Side-chain swaps in a minibinder against a Tn5 transposase dimerisation domain

Target, a Tn5 transposase dimerisation domain-containing protein from Cyanophyceae: MHLTYCARLHPEQSCEIALLPAQWQLLRRKFEPRNRSKQPPTLHQAVGWIARLGGFLARKNDGEPGLKTIWRGIGVLHHLLDGSQLAPKT

Starting binder, 68 residues: PPPPPAEEREFETFGRYFGLPPPEELSPEERALVRRLLAMSRSDASDAEFDAVYLRLMEARARRAAAA

The site was mostly helical, running along target Leu67, Lys68, Trp71, Ile74 and His78, with Leu3, Leu19 and Gln23 alongside. The binder's first and second helices packed around Trp71, while its third helix and the preceding loop met Leu67 and Lys68. All structures and outcomes here were model predictions, and none was checked by experiment.

Round 1 tried p.Leu38Met, and the target was predicted to be held more tightly. Both side chains packed on target Trp71 from the second helix, but flexible, unbranched methionine may have fitted the indole ring better. Binder Thr13 also gained a hydrogen bond to target His78. This became the current lead.

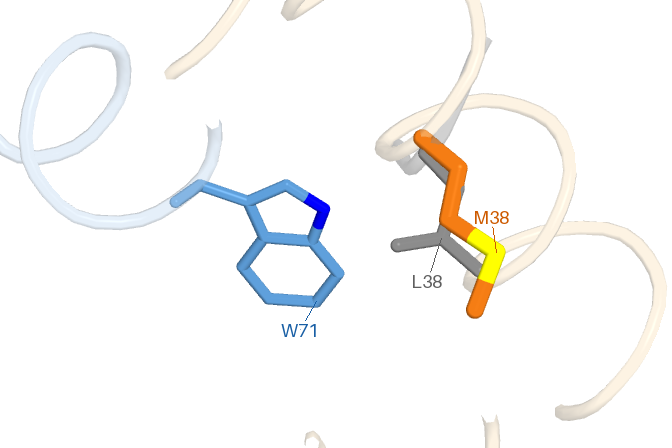
The p.Leu38Met swap beside target Trp71, with the old side chain gray, the new one orange and the target blue. Throughout, dashed lines are the polar contacts of just the one model drawn; only those that persist from model to model count as bonds in the text.

In round 2, p.Ser41Lys was judged likely to be detrimental to binding. This second-helix position still packed on target Trp71 and Arg72 but lost its backbone hydrogen bond to Arg72, perhaps because lysine brought like charges together. Despite some gains elsewhere, the Thr13 bond to His78 and a salt bridge from binder Arg9 to target Asp82 also disappeared. Ser41 stayed.

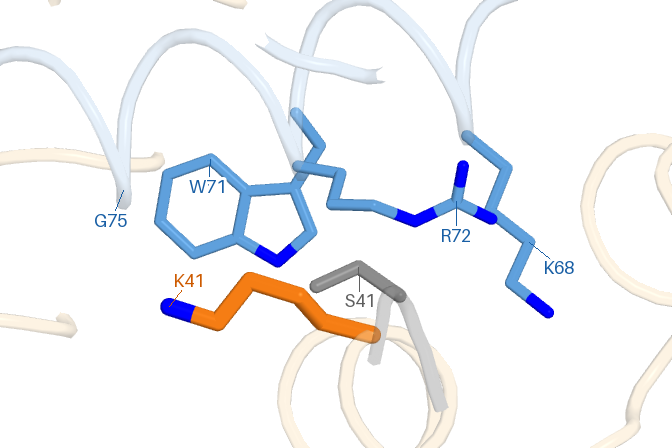
The p.Ser41Lys swap with target Lys68, Trp71, Arg72 and Gly75.

Edited by p.Tyr54Thr in round 3, the binder was expected to bind far less strongly. From the third helix, Tyr54 had packed on target Leu67 and Trp71 and hydrogen-bonded to His2. Threonine was presumably too short to do so, and no reliable pose emerged. The swap was dropped.

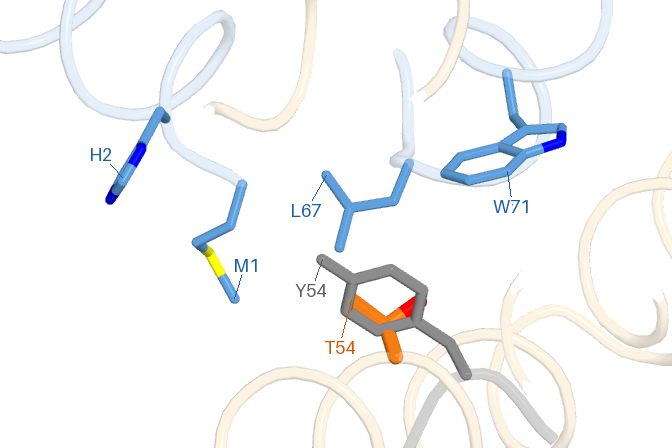
The p.Tyr54Thr swap with target Met1, His2, Leu67 and Trp71.

For round 4's p.Phe14Leu and p.Met38Leu, the model gave impaired binding. In the first helix, Leu14 kept target Trp71 and Ile74 but lost Gly75. Leu38 only grazed Trp71, and Thr13 let go of His78. Undoing round 1 could have explained the loss, so Leu14's share was unclear. Neither was kept.

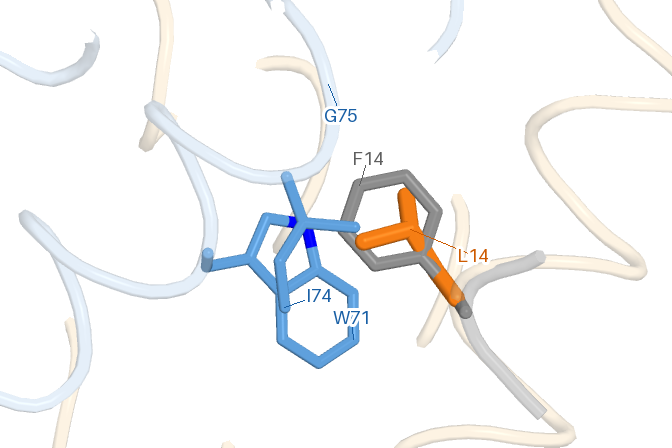
The p.Phe14Leu swap with target Trp71, Ile74 and Gly75.

With p.Pro2Trp and p.Phe50Gln in round 5, predicted binding suffered badly, and the binder could not be placed with confidence. Pro2 had made no lasting target contact, whereas Phe50, in the third helix, had rested on target Leu67, Lys68 and Trp71. Putting a polar amide on that greasy surface was the likelier cause, though untested alone. Both were discarded.

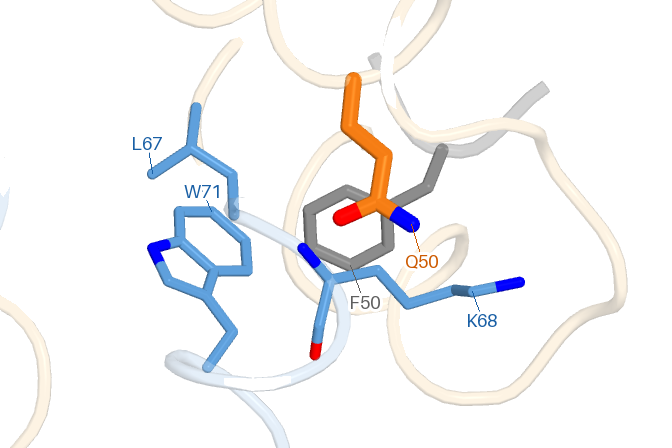
The p.Phe50Gln swap with target Leu67, Lys68 and Trp71.

Under round 6's p.Pro2Asp and p.Phe18Tyr, the modelled hold on the target was much weaker, again without a dependable pose. Phe18, in the first helix, had lain against target His2, Leu67, Trp71 and Ile74. An added hydroxyl may have been hard to bury there, although the change at position 2 could not be excluded. The current lead stood.

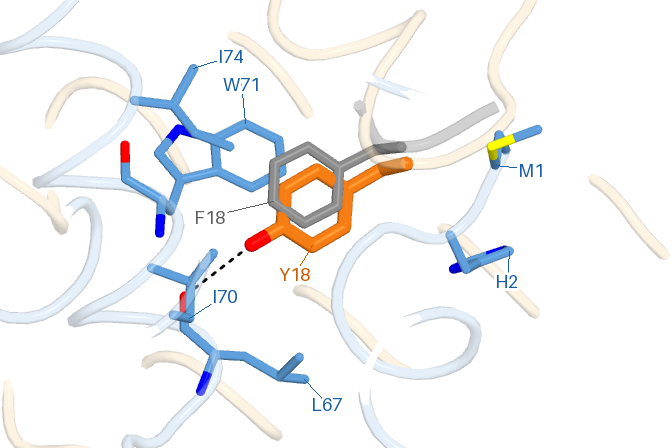
The p.Phe18Tyr swap with target His2, Leu67, Ile70, Trp71 and Ile74.

Round 7's p.Tyr17Leu was predicted to be beneficial. This first-helix residue kept its backbone hydrogen bond to target Leu3 and its packing on Leu19 and Ile74, while giving up packing on Leu3 and all contact with Gln23. Lost contacts did not explain a gain, but compact leucine possibly suited the aliphatic patch better. It joined the current lead.

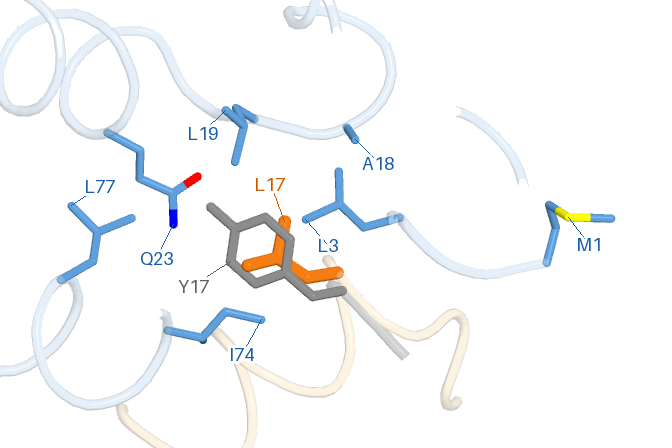
The p.Tyr17Leu swap with target Leu3, Leu19, Gln23 and Ile74.

Given p.Phe14Ile and p.Phe50Pro in round 8, the binder was computed to bind far less strongly. Ile14 lost target Gly75, and Pro50 reached only Lys68. The binder shifted, breaking the Leu17 bond to Leu3 and a hydrogen bond from binder Glu10 to target His79. Proline removed an aromatic ring and could have distorted the helix, but the swaps were not separated. Both were dropped.

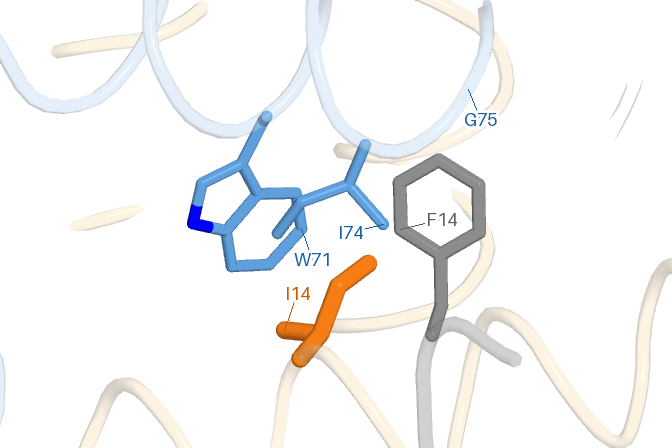
The p.Phe14Ile swap with target Trp71, Ile74 and Gly75.

Model output for p.Val34Phe in round 9 was essentially unaltered binding. Either side chain packed on target Trp71 from the second helix, so the extra bulk seemed merely tolerated. Val34 remained.

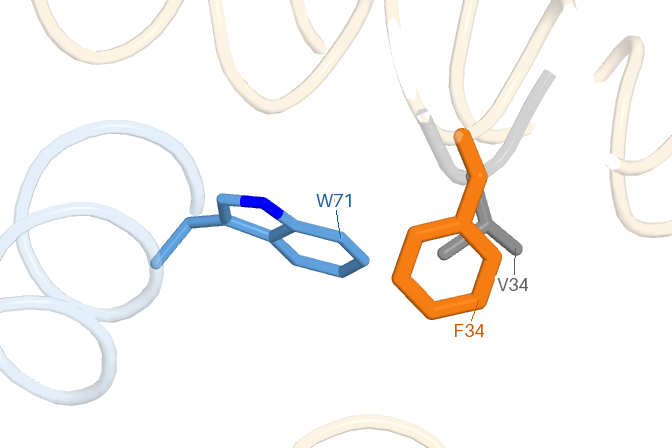
The p.Val34Phe swap beside target Trp71.

With p.Phe11Met and p.Phe14Ile in round 10, predicted binding improved greatly. Position 11 made no stable target contact before or after, and Ile14 covered target Trp71, Ile74 and Gly75 as phenylalanine had. Binder Glu10 gained packing on His79 and Gly19 a backbone hydrogen bond to target Met1, while Arg16 left Leu20. The pair may have reseated the first helix, though neither swap could claim the credit alone. Both entered the current lead, and the result pointed to Pro50 as round 8's main problem.

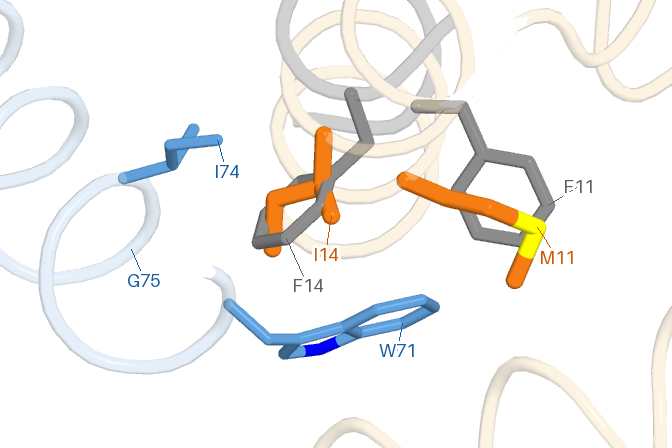
The p.Phe14Ile and p.Phe11Met swaps with target Trp71, Ile74 and Gly75.

After p.Met58Leu in round 11, the target was expected to be held about equally tightly. Neither side chain at this third-helix position engaged the target consistently, which fitted the outcome. The swap was not kept.

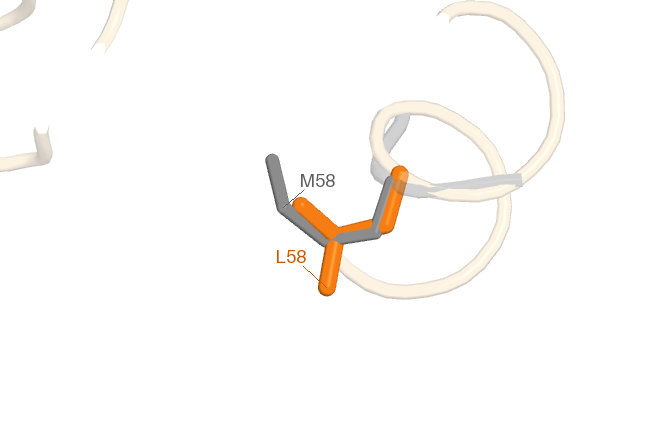
The p.Met58Leu swap, with no target residue close enough to draw.

Round 12 combined p.Pro1Ser, p.Val34Phe, p.Met58Leu and p.Ala68Gln, a set predicted to benefit binding. Only position 34 had a regular contact, still with target Trp71. The swaps at 34 and 58 had each been neutral earlier, and the others sat at the chain ends, so the contacts left the gain unexplained. All four passed into the current lead.

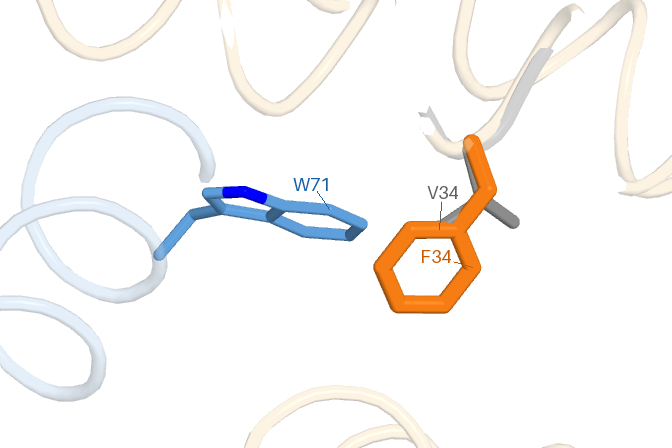
The p.Val34Phe swap beside target Trp71.

Carrying p.Ala45Met in round 13, the binder was modelled as binding about as strongly. This loop residue hydrogen-bonded to target Lys68 through its backbone either way, which probably made the side chain unimportant. Ala45 stayed.

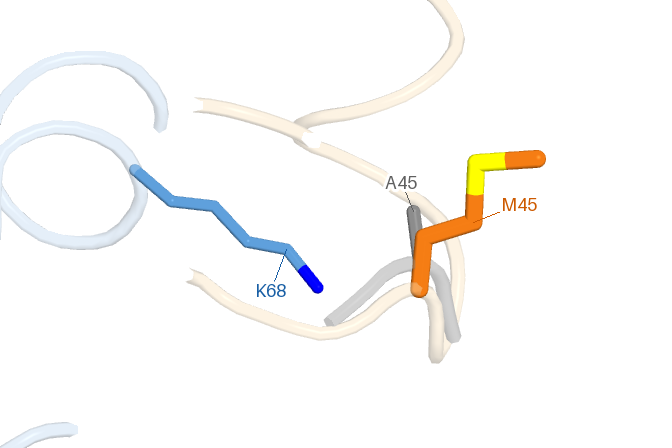
The p.Ala45Met swap beside target Lys68.

For p.Asp44Ile in round 14, the model returned little change in binding. Both loop residues only brushed target Lys68, suggesting that the negative charge had contributed little. Binder Arg16 gained a hydrogen bond to target Gln23, to no evident advantage. Asp44 was retained.

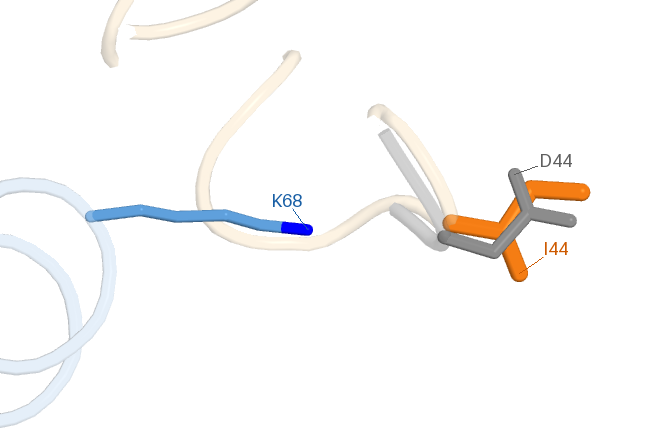
The p.Asp44Ile swap beside target Lys68.

With p.Ile14Trp, p.Arg16Leu, p.Phe34Tyr and p.Tyr54Leu in round 15, computed binding suffered heavily. Trp14 still met target Trp71 and Ile74, and Tyr34 still met Trp71. Leu16, in the first helix, packed on target Ala18 but lacked arginine's hydrogen bonds to the backbones of Met1 and Ala18, while Leu54 kept Leu67 and lost Trp71. The binder moved, parting Glu10 from His79 and breaking the Leu17 bond to Leu3. Crowding at 14 and a smaller residue at 54 were both plausible causes. None was kept.

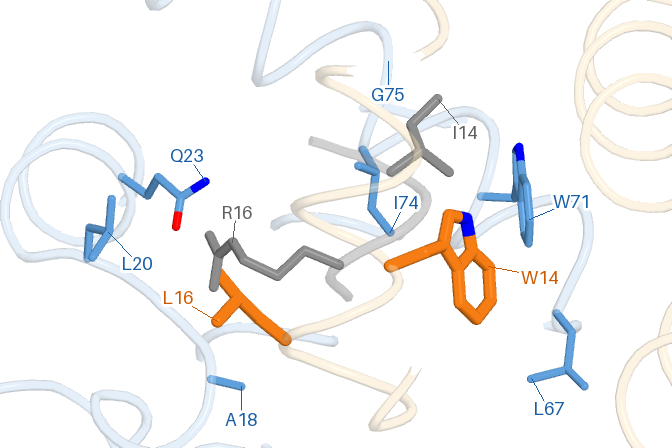
The p.Ile14Trp and p.Arg16Leu swaps with target Ala18, Leu20, Gln23, Trp71 and Ile74.

Under round 16's p.Thr13Ile and p.Leu37Gln, the predicted hold was weaker. Ile13, in the first helix, packed on target Gln23, Ile74 and His78 but had no hydroxyl to bond with His78. Gln37, in the second helix, left a polar group against Trp71. The bonds to His79 and Leu3 were lost again. Either swap could have been responsible, and both were dropped.

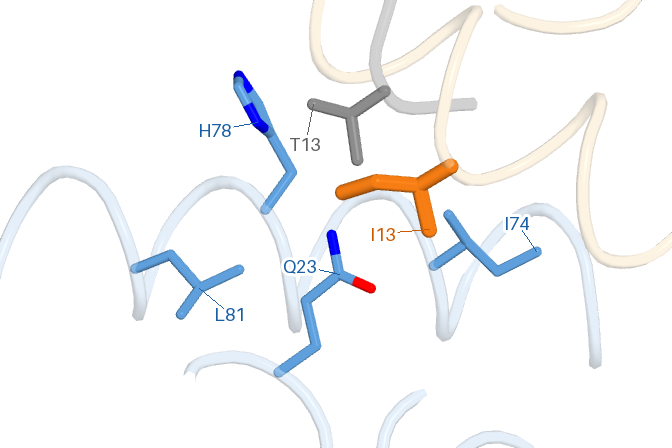
The p.Thr13Ile swap with target Gln23, Ile74, His78 and Leu81.

The best design overall came from round 12, with a confidently modelled interface and far better predicted binding than the start. It carried p.Pro1Ser, p.Phe11Met, p.Phe14Ile, p.Tyr17Leu, p.Val34Phe, p.Met38Leu's reverse (methionine at 38), p.Met58Leu and p.Ala68Gln.

Its sequence was: SPPPPAEEREMETIGRLFGLPPPEELSPEERALFRRLMAMSRSDASDAEFDAVYLRLLEARARRAAAQ

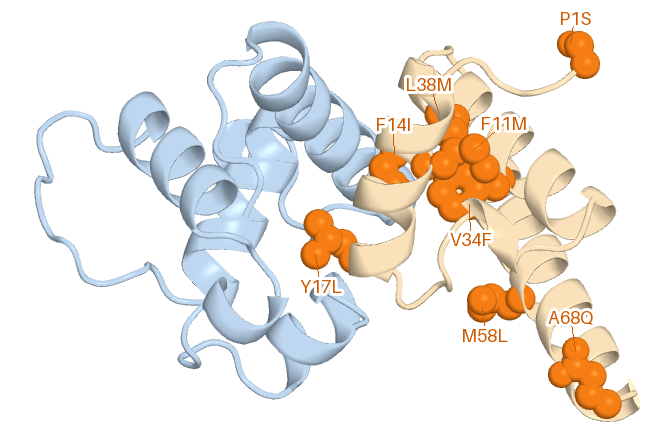
The whole final complex, with the target pale blue, the binder pale orange and side chains differing from the start as orange spheres.

Overall, the predictions favored a hydrophobic collar around target Trp71, built from binder Ile14 (introduced with Met11), Phe18, Leu37, Met38 and valine or phenylalanine at 34. They favored aromatic Phe50 and Tyr54 over target Leu67 and Trp71, leucine at 17 against Leu19 and Ile74, and small Ser41 beside Arg72. At the rim, the favored design paired binder Arg9 with Asp82, Glu10 with His79 and Thr13 with His78, while backbone hydrogen bonds tied Arg16 and Gly19 to Met1, Leu17 to Leu3, and Ser43 and Ala45 to Lys68. Positions 44, 45 and 58 tolerated the swaps tried. The predictions argued against lysine at 41 and threonine at 54 and, less certainly because other swaps came with them, against polar groups at 18, 37 or 50, proline at 50, tryptophan at 14 and losing the hydroxyl at 13.